The starting design is a 122-residue nanobody modelled against a putative metal-sulfur cluster biosynthetic enzyme from Desulfomonile tiedjei.

Target sequence: MSRRDELEQVLSQIIDPETGLSIVRMEIIHDLAEHDGKVSLVFRPSSPVCPMAYSLANAIKQKIGSIEWVDSVTINVENFVRADHLQSLLNG

Starting nanobody: QVQLQESGGGLVQPGGSLRLSCSASGSSISDYVLGWYRQALGKQRELVANIFSDGFINYIDSVKGRFTISRDNAKNMVYLQMNSLKPEDTAVYFCNAFDIRPTPDYEAGYYWGQGTQVTVSS

Predicted structure:
Amino acid sequence: MSRRDELEQVLSQIIDPETGLSIVRMEIIHDLAEHDGKVSLVFRPSSPVCPMAYSLANAIKQKIGSIEWVDSVTINVENFVRADHLQSLLNG
Amino acid sequence: QVQLQESGGGLVQPGGSLRLSCSASGSSISDYVLGWYRQALGKQRELVANIFSDGFINYIDSVKGRFTISRDNAKNMVYLQMNSLKPEDTAVYFCNAFDIRPTPDYEAGYYWGQGTQVTVSS
Repeated sequence: MSRRDELEQVLSQIIDPETGLSIVRMEIIHDLAEHDGKVSLVFRPSSPVCPMAYSLANAIKQKIGSIEWVDSVTINVENFVRADHLQSLLNG
Repeated sequence: QVQLQESGGGLVQPGGSLRLSCSASGSSISDYVLGWYRQALGKQRELVANIFSDGFINYIDSVKGRFTISRDNAKNMVYLQMNSLKPEDTAVYFCNAFDIRPTPDYEAGYYWGQGTQVTVSS
């Protein structure tokens, strides 16, 4: 299993509570990339205002961060009223 | 655990005002994002307004300028002042408290009240 395949498998376990669907299928994660254990992605929540975005983004970070070979996770947040606030909490 | 209880709903004519209150018990709400949601008959529950612990406030477009959310952390209360009410504001209004802090389980820290009915009718 490739590192990319492992990332997608882990992320498929996370369900967006707004839709009831896996976040992999709902275009919530974009620009997923891995280089030497450094993982980056763009998070676009399904609602631009719902604070559930915080829980979902934290779940994404925790799931990816639990993988043995992952050294760091960087999440850029888009299409959310508090994108900068959430992004600073996730990456800070 | 946080328990939430709404009050202040009722029947009002278009153009009227209501003030909803939400009393929290069990723990302090100081670190929570507090919100009001509403659910009209046959529709999905929608956010109306929320207020973050640092004072950042959001409203949906349909209520901007008419509704005001506020919090009183010392009294463990959140309020929704509703002015210039319209028939489309008719719904059950729910108070919500949400903890945005990281947890092992992303479902944790999401609490609802029982709801209070607001009816705007001529």

All structures and outcomes here are computed, not measured. Numbering is sequential along each chain, and residues belong to the binder unless marked as the target's.

V33 in CDR1 and framework L47 rest on target P51 and V49, respectively. In CDR2, F52, D54 and F56 surround target R82, with D54 forming a salt bridge, while N58 meets target V81. CDR3 follows a helical stretch: F98 covers target P51 and M52, I100 meets target Y54, P102 target N58, Y106 target S55 and A59, and Y110 target M52. Each variant is built on the template, the best design so far.

## Variant 1

Is F52Y an improvement over the starting design?

Prediction: Yes, an improvement. This CDR2 ring lies against target Y54 and R82 before and after. The added hydroxyl may suit those partly polar neighbours, though no new contact explains the gain. F52Y enters the template.

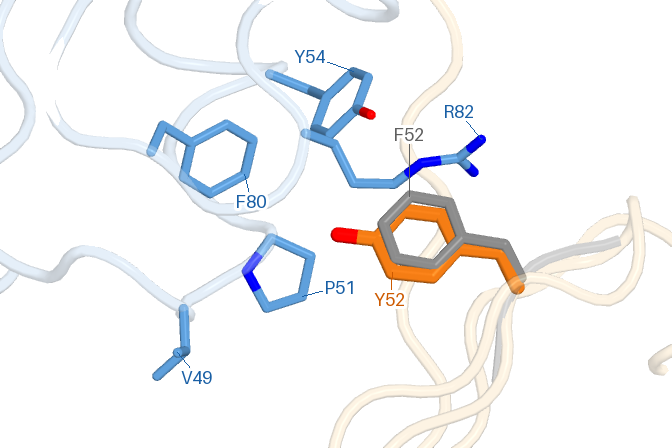
F52Y near target Y54 and R82, with the old side chain gray, the new one orange and target residues blue. Each close-up shows one of several predicted models, with close polar atoms joined by dashes; the text follows the consensus of the predictions, so the two can differ.

## Variant 2

Which binds more strongly, F56H+P102R+T103S or the template?

Prediction: The template. H56 still leans on target R82. In CDR3, R102 loses proline's contact with target N58, while position 103 shifts from grazing target Q62 to resting on target N58. The smaller, more polar ring at 56 may contribute, but no replacement is isolated.

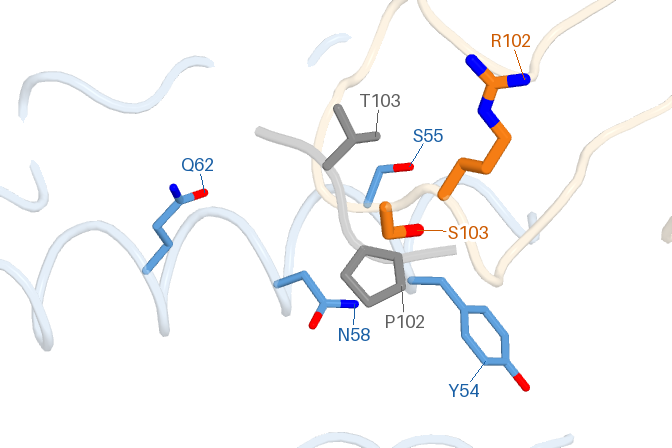
T103S and P102R beside target Y54, S55, N58 and Q62.

## Variant 3

Weaker or stronger: the binder with V33F+N58I+I100S?

Prediction: Much weaker. In the template, V33 grazes target P51, N58 meets target V81 and I100 lies against target Y54. The variant cannot be placed reliably on the target. Crowding at 33 or lost hydrophobic surface at 100 could be responsible.

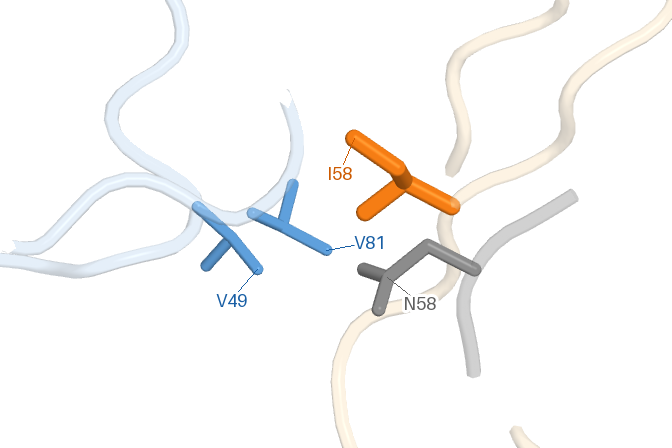
N58I beside target V49 and V81.

## Variant 4

Does F56L make the binder less effective?

Prediction: Yes, less effective. Leucine keeps the contact with target R82 and adds target V81, but Y52 leaves target Y54 and hydrogen-bonds to the backbone of target V49. A flat aromatic ring may suit arginine's planar end better than a branched chain does.

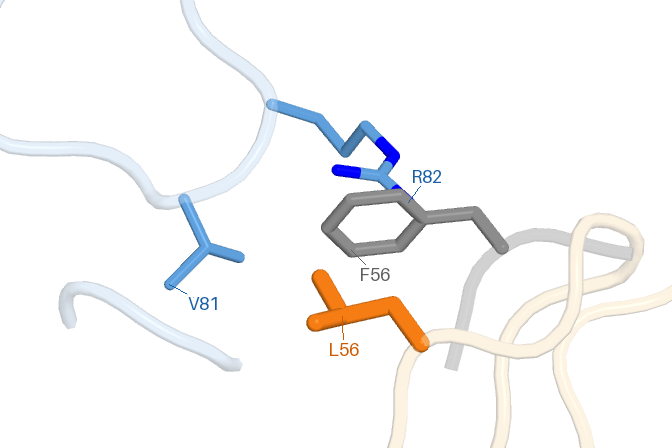
F56L beside target V81 and R82.

## Variant 5

Does Y52F+F98H+P102I retain less affinity than the template?

Prediction: Yes, it retains less. H98 stays on target P51 and M52 and adds a hydrogen bond to target S55. I102 lets go of target N58, which T103 picks up, and Y110 hydrogen-bonds to target E18. Position 52 keeps its partners, but undoing the favorable F52Y plausibly contributes to the loss.

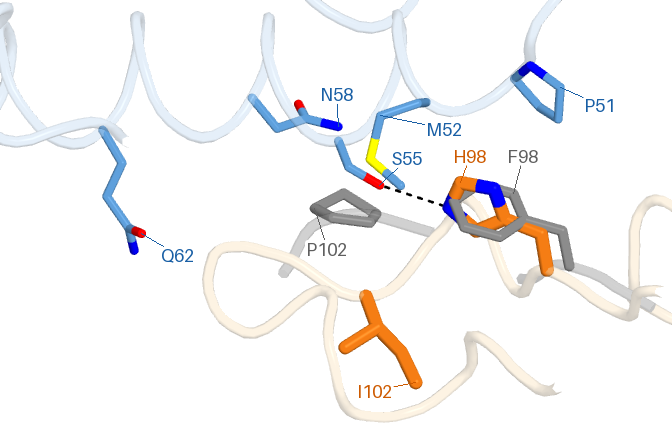
F98H and P102I with target P51, M52, S55 and N58.

## Variant 6

If we make P102L, do we lose affinity?

Prediction: No, affinity is about the same. Leucine keeps proline's contact with target N58 and also reaches target L89 and L90. The extra hydrophobic contact brings no clear benefit, so the template keeps P102.

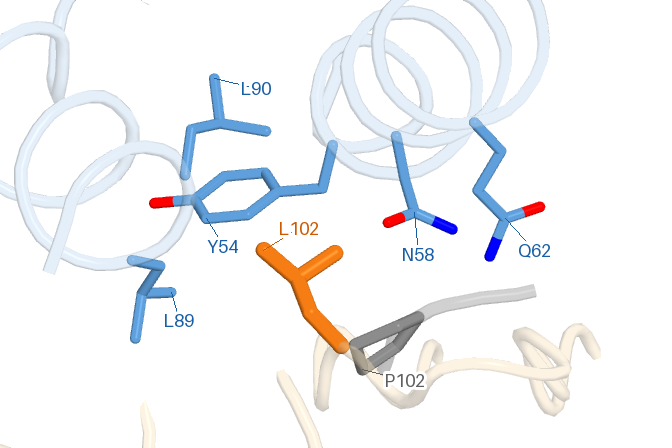
P102L with target N58, L89 and L90.

## Variant 7

Is F98S an improvement over the template?

Prediction: No, it is on par. Serine still touches target P51 but no longer reaches target M52, suggesting that a large ring is dispensable at this CDR3 position. The template is unchanged.

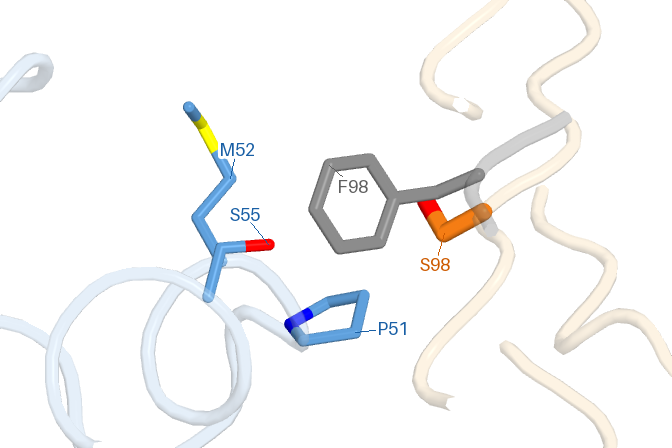
F98S beside target P51, M52 and S55.

## Variant 8

Rank F56Y against the template: which binds more strongly?

Prediction: Neither; they look equivalent. Tyrosine stays against target R82 and adds a hydrogen bond to the backbone of target V81. The shared six-membered ring seems to matter more than that bond. F56 stays.

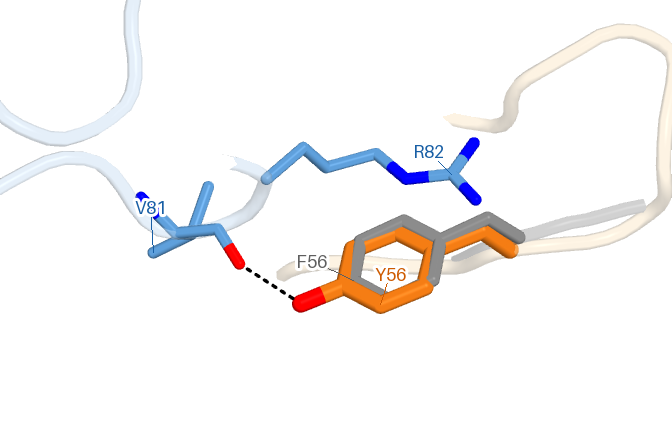
F56Y beside target V81 and R82.

## Variant 9

Is the binder weaker or stronger with V33Q+T103Q?

Prediction: Much weaker. Position 33 trades a glancing contact with target P51 for one with target Y54, while 103 goes from grazing target Q62 to a backbone hydrogen bond with it. F98 shifts from target P51 to target Y54 and S55, and Y37 meets target P51. A longer side chain at 33 may disturb this patch, though it is not tested alone.

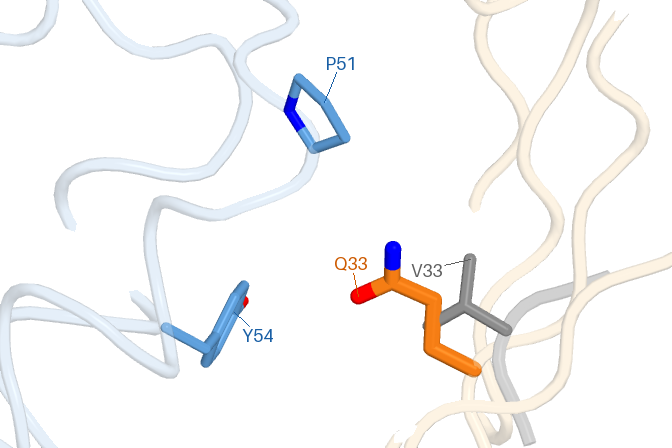
V33Q beside target P51 and Y54.

## Variant 10

Does N58T render the binder less effective?

Prediction: No, about equally effective. Threonine rests on target V81 as asparagine does, and N50 gains a contact with target P51. Either small polar residue appears to suit this CDR2 site, and the template keeps N58.

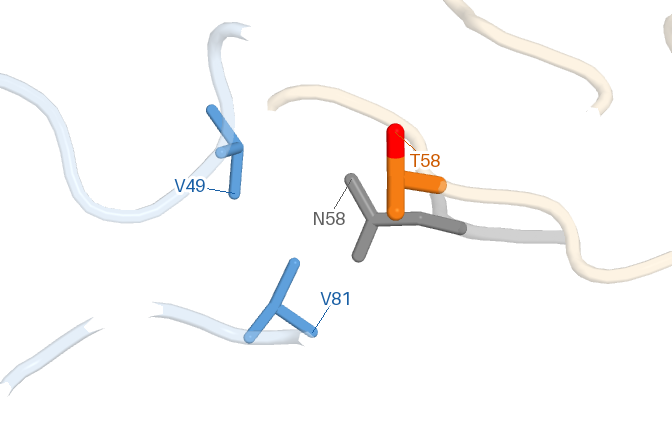
N58T beside target V49 and V81.

## Variant 11

Does F98H+P104A retain less affinity than the template?

Prediction: No, it holds more. Histidine covers target P51 and M52 as phenylalanine does, and its polar ring also hydrogen-bonds to target S55. Position 104 still only skims target Q62, but removing proline may let CDR3 resettle: Y106 gains target I14 and L56, and Y110 gains target P17. The credit cannot be divided, and both replacements are carried forward.

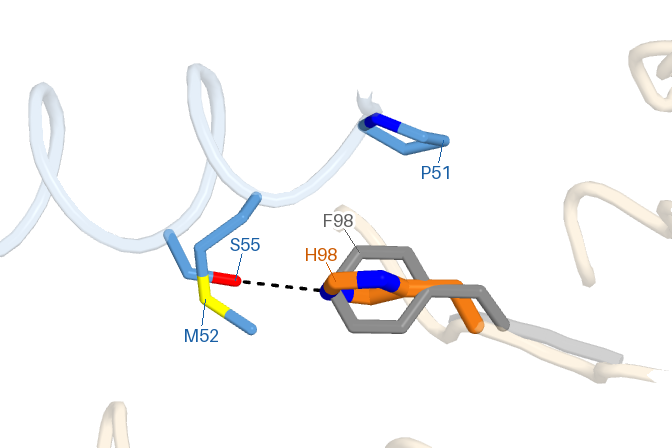
F98H beside target P51, M52 and S55.

## Variant 12

If we make R101S+Y106D, do we lose affinity?

Prediction: Yes, affinity falls. Position 101 brushes target N58 either way. Y106 spreads over target I14, I15, S55, L56 and A59 and hydrogen-bonds to the backbone of target I15, whereas aspartate holds no lasting contact. P102 also loses target N58, and Y110 loses target P17. The likely cost is vacating a largely hydrophobic patch with nothing in return.

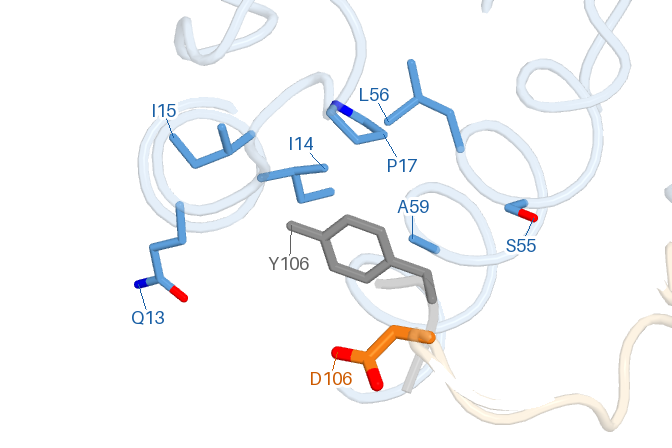
Y106D with target I14, I15, S55, L56 and A59.

## Variant 13

Is P102L an improvement on the current template?

Prediction: No, it is a step backward. Packing against target N58 gives way to a backbone hydrogen bond with it. Y106 leaves target I14 and L56 for target P17, which Y110 loses. A previously neutral replacement now hurts, perhaps because it undoes the contacts gained in variant 11.

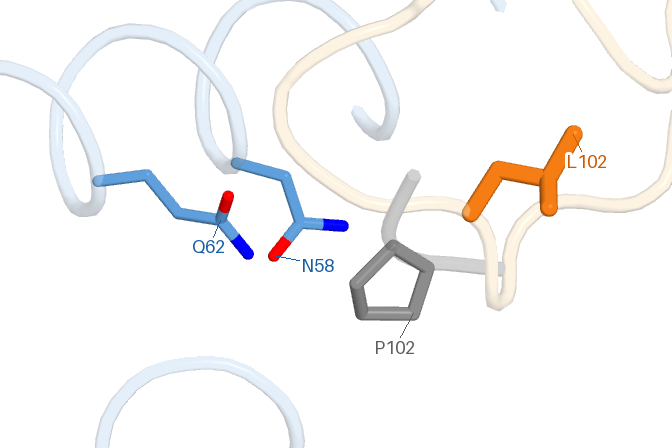
P102L beside target N58 and Q62.

## Variant 14

Which binds more strongly, I100K or the template?

Prediction: The template, by a wide margin. Isoleucine in CDR3 presses on target Y54, while lysine leaves the binder without a dependable placement. A flexible, charged chain is probably a poor substitute for compact hydrophobic bulk against that ring.

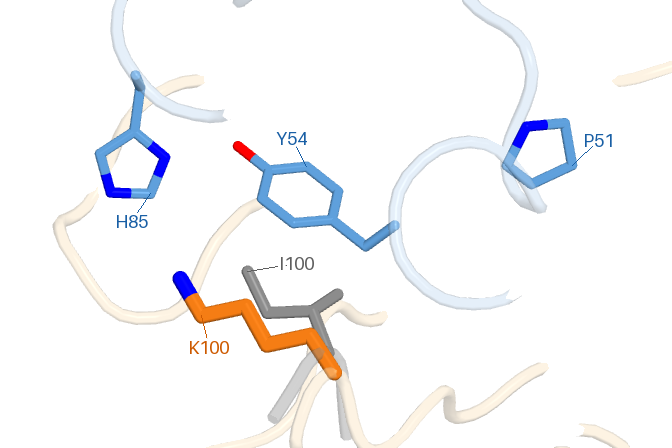
I100K with target P51, Y54 and H85.

## Variant 15

Weaker or stronger: the binder with P102L+Y106D+E107P?

Prediction: Stronger. D106 again gives up tyrosine's broad patch, and P107 loses glutamate's faint touch on target I15. This time, however, L102 and R101 both make backbone hydrogen bonds to target N58, replacing proline's packing, and T103 settles on target N58 and A59.

P102L and Y106D each appear in an earlier loss on this template, so the combination seems to matter, perhaps with P107 restraining CDR3 in a different shape. All three are carried forward.

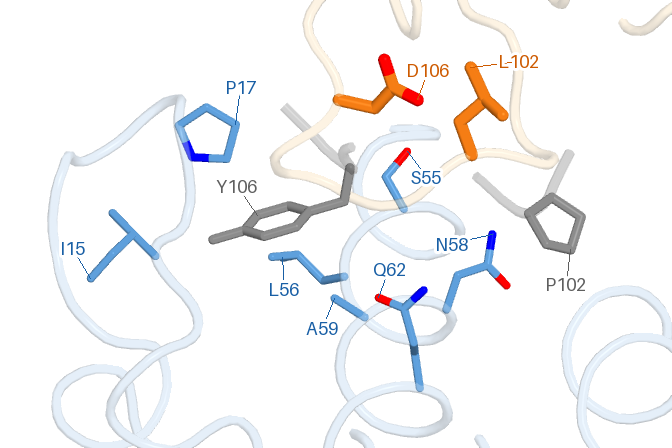
Y106D and P102L with target I15, S55, L56, N58 and A59.

## Variant 16

Does F56P+L102F make the binder less effective?

Prediction: Yes, far less effective. F56 now touches target V81 and R82, and proline keeps only the latter. F102 merely grazes target S55 and N58, and the backbone hydrogen bonds from 101 and 102 disappear. Losing the CDR2 aromatic ring and unsettling CDR3 may both contribute.

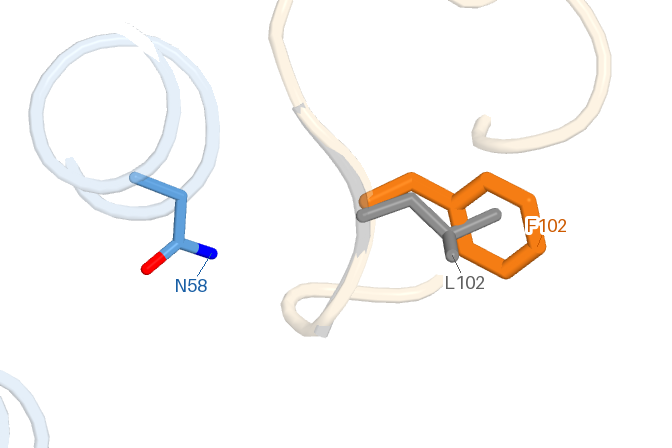
L102F beside target N58.

## Variant 17

Does D54S retain less affinity than the template?

Prediction: Yes, far less. Aspartate in CDR2 forms a salt bridge with target R82, which neutral serine cannot do, and no convincing bound arrangement emerges. The charge pair appears to anchor the interface.

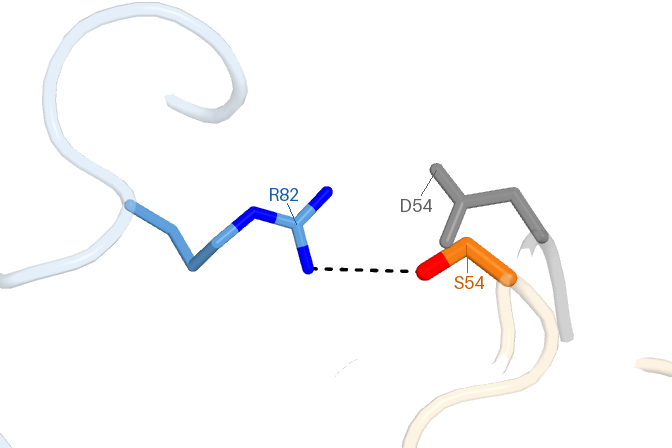
D54S beside target R82.

## The resulting design

The overall best is variant 15, predicted to bind far better than the start. It carries F52Y+F98H+P102L+P104A+Y106D+E107P.

Final nanobody: QVQLQESGGGLVQPGGSLRLSCSASGSSISDYVLGWYRQALGKQRELVANIYSDGFINYIDSVKGRFTISRDNAKNMVYLQMNSLKPEDTAVYFCNAHDIRLTADDPAGYYWGQGTQVTVSS

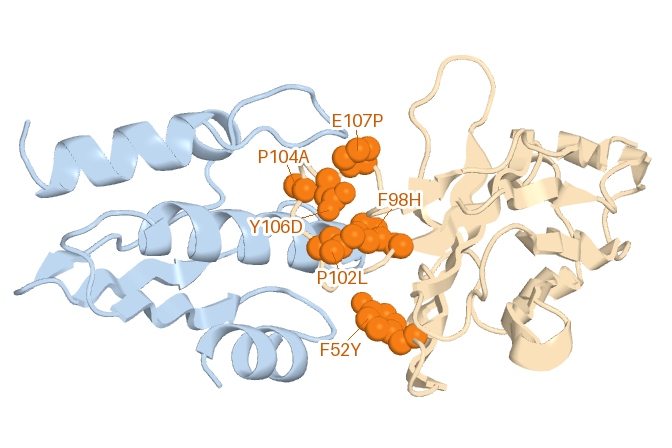
The whole final complex, with the target pale blue, the binder pale orange and side chains that differ from the start as orange spheres.

Around target R82, the predictions favor an acidic residue at 54, tyrosine at 52, and phenylalanine or tyrosine at 56. They also favor hydrophobic I100 against target Y54, and probably a compact residue such as V33 beside target P51. Positions 58 and 98 are more tolerant, with H98 offering both packing and a hydrogen bond to target S55.

Along the target helix, the favored CDR3 relies heavily on backbone hydrogen bonds, from residues 100 to 102 to target N58 and from A104 to target S55. T103 adds packing on target N58 and A59, and Y110 on target P17 and M52. Replacements in this loop are best judged in combination. The predictions argue against removing the charge at 54, placing lysine at 100 or abandoning the aromatic ring at 56, and, less certainly, against enlarging 33 or dropping Y106 without compensating contacts.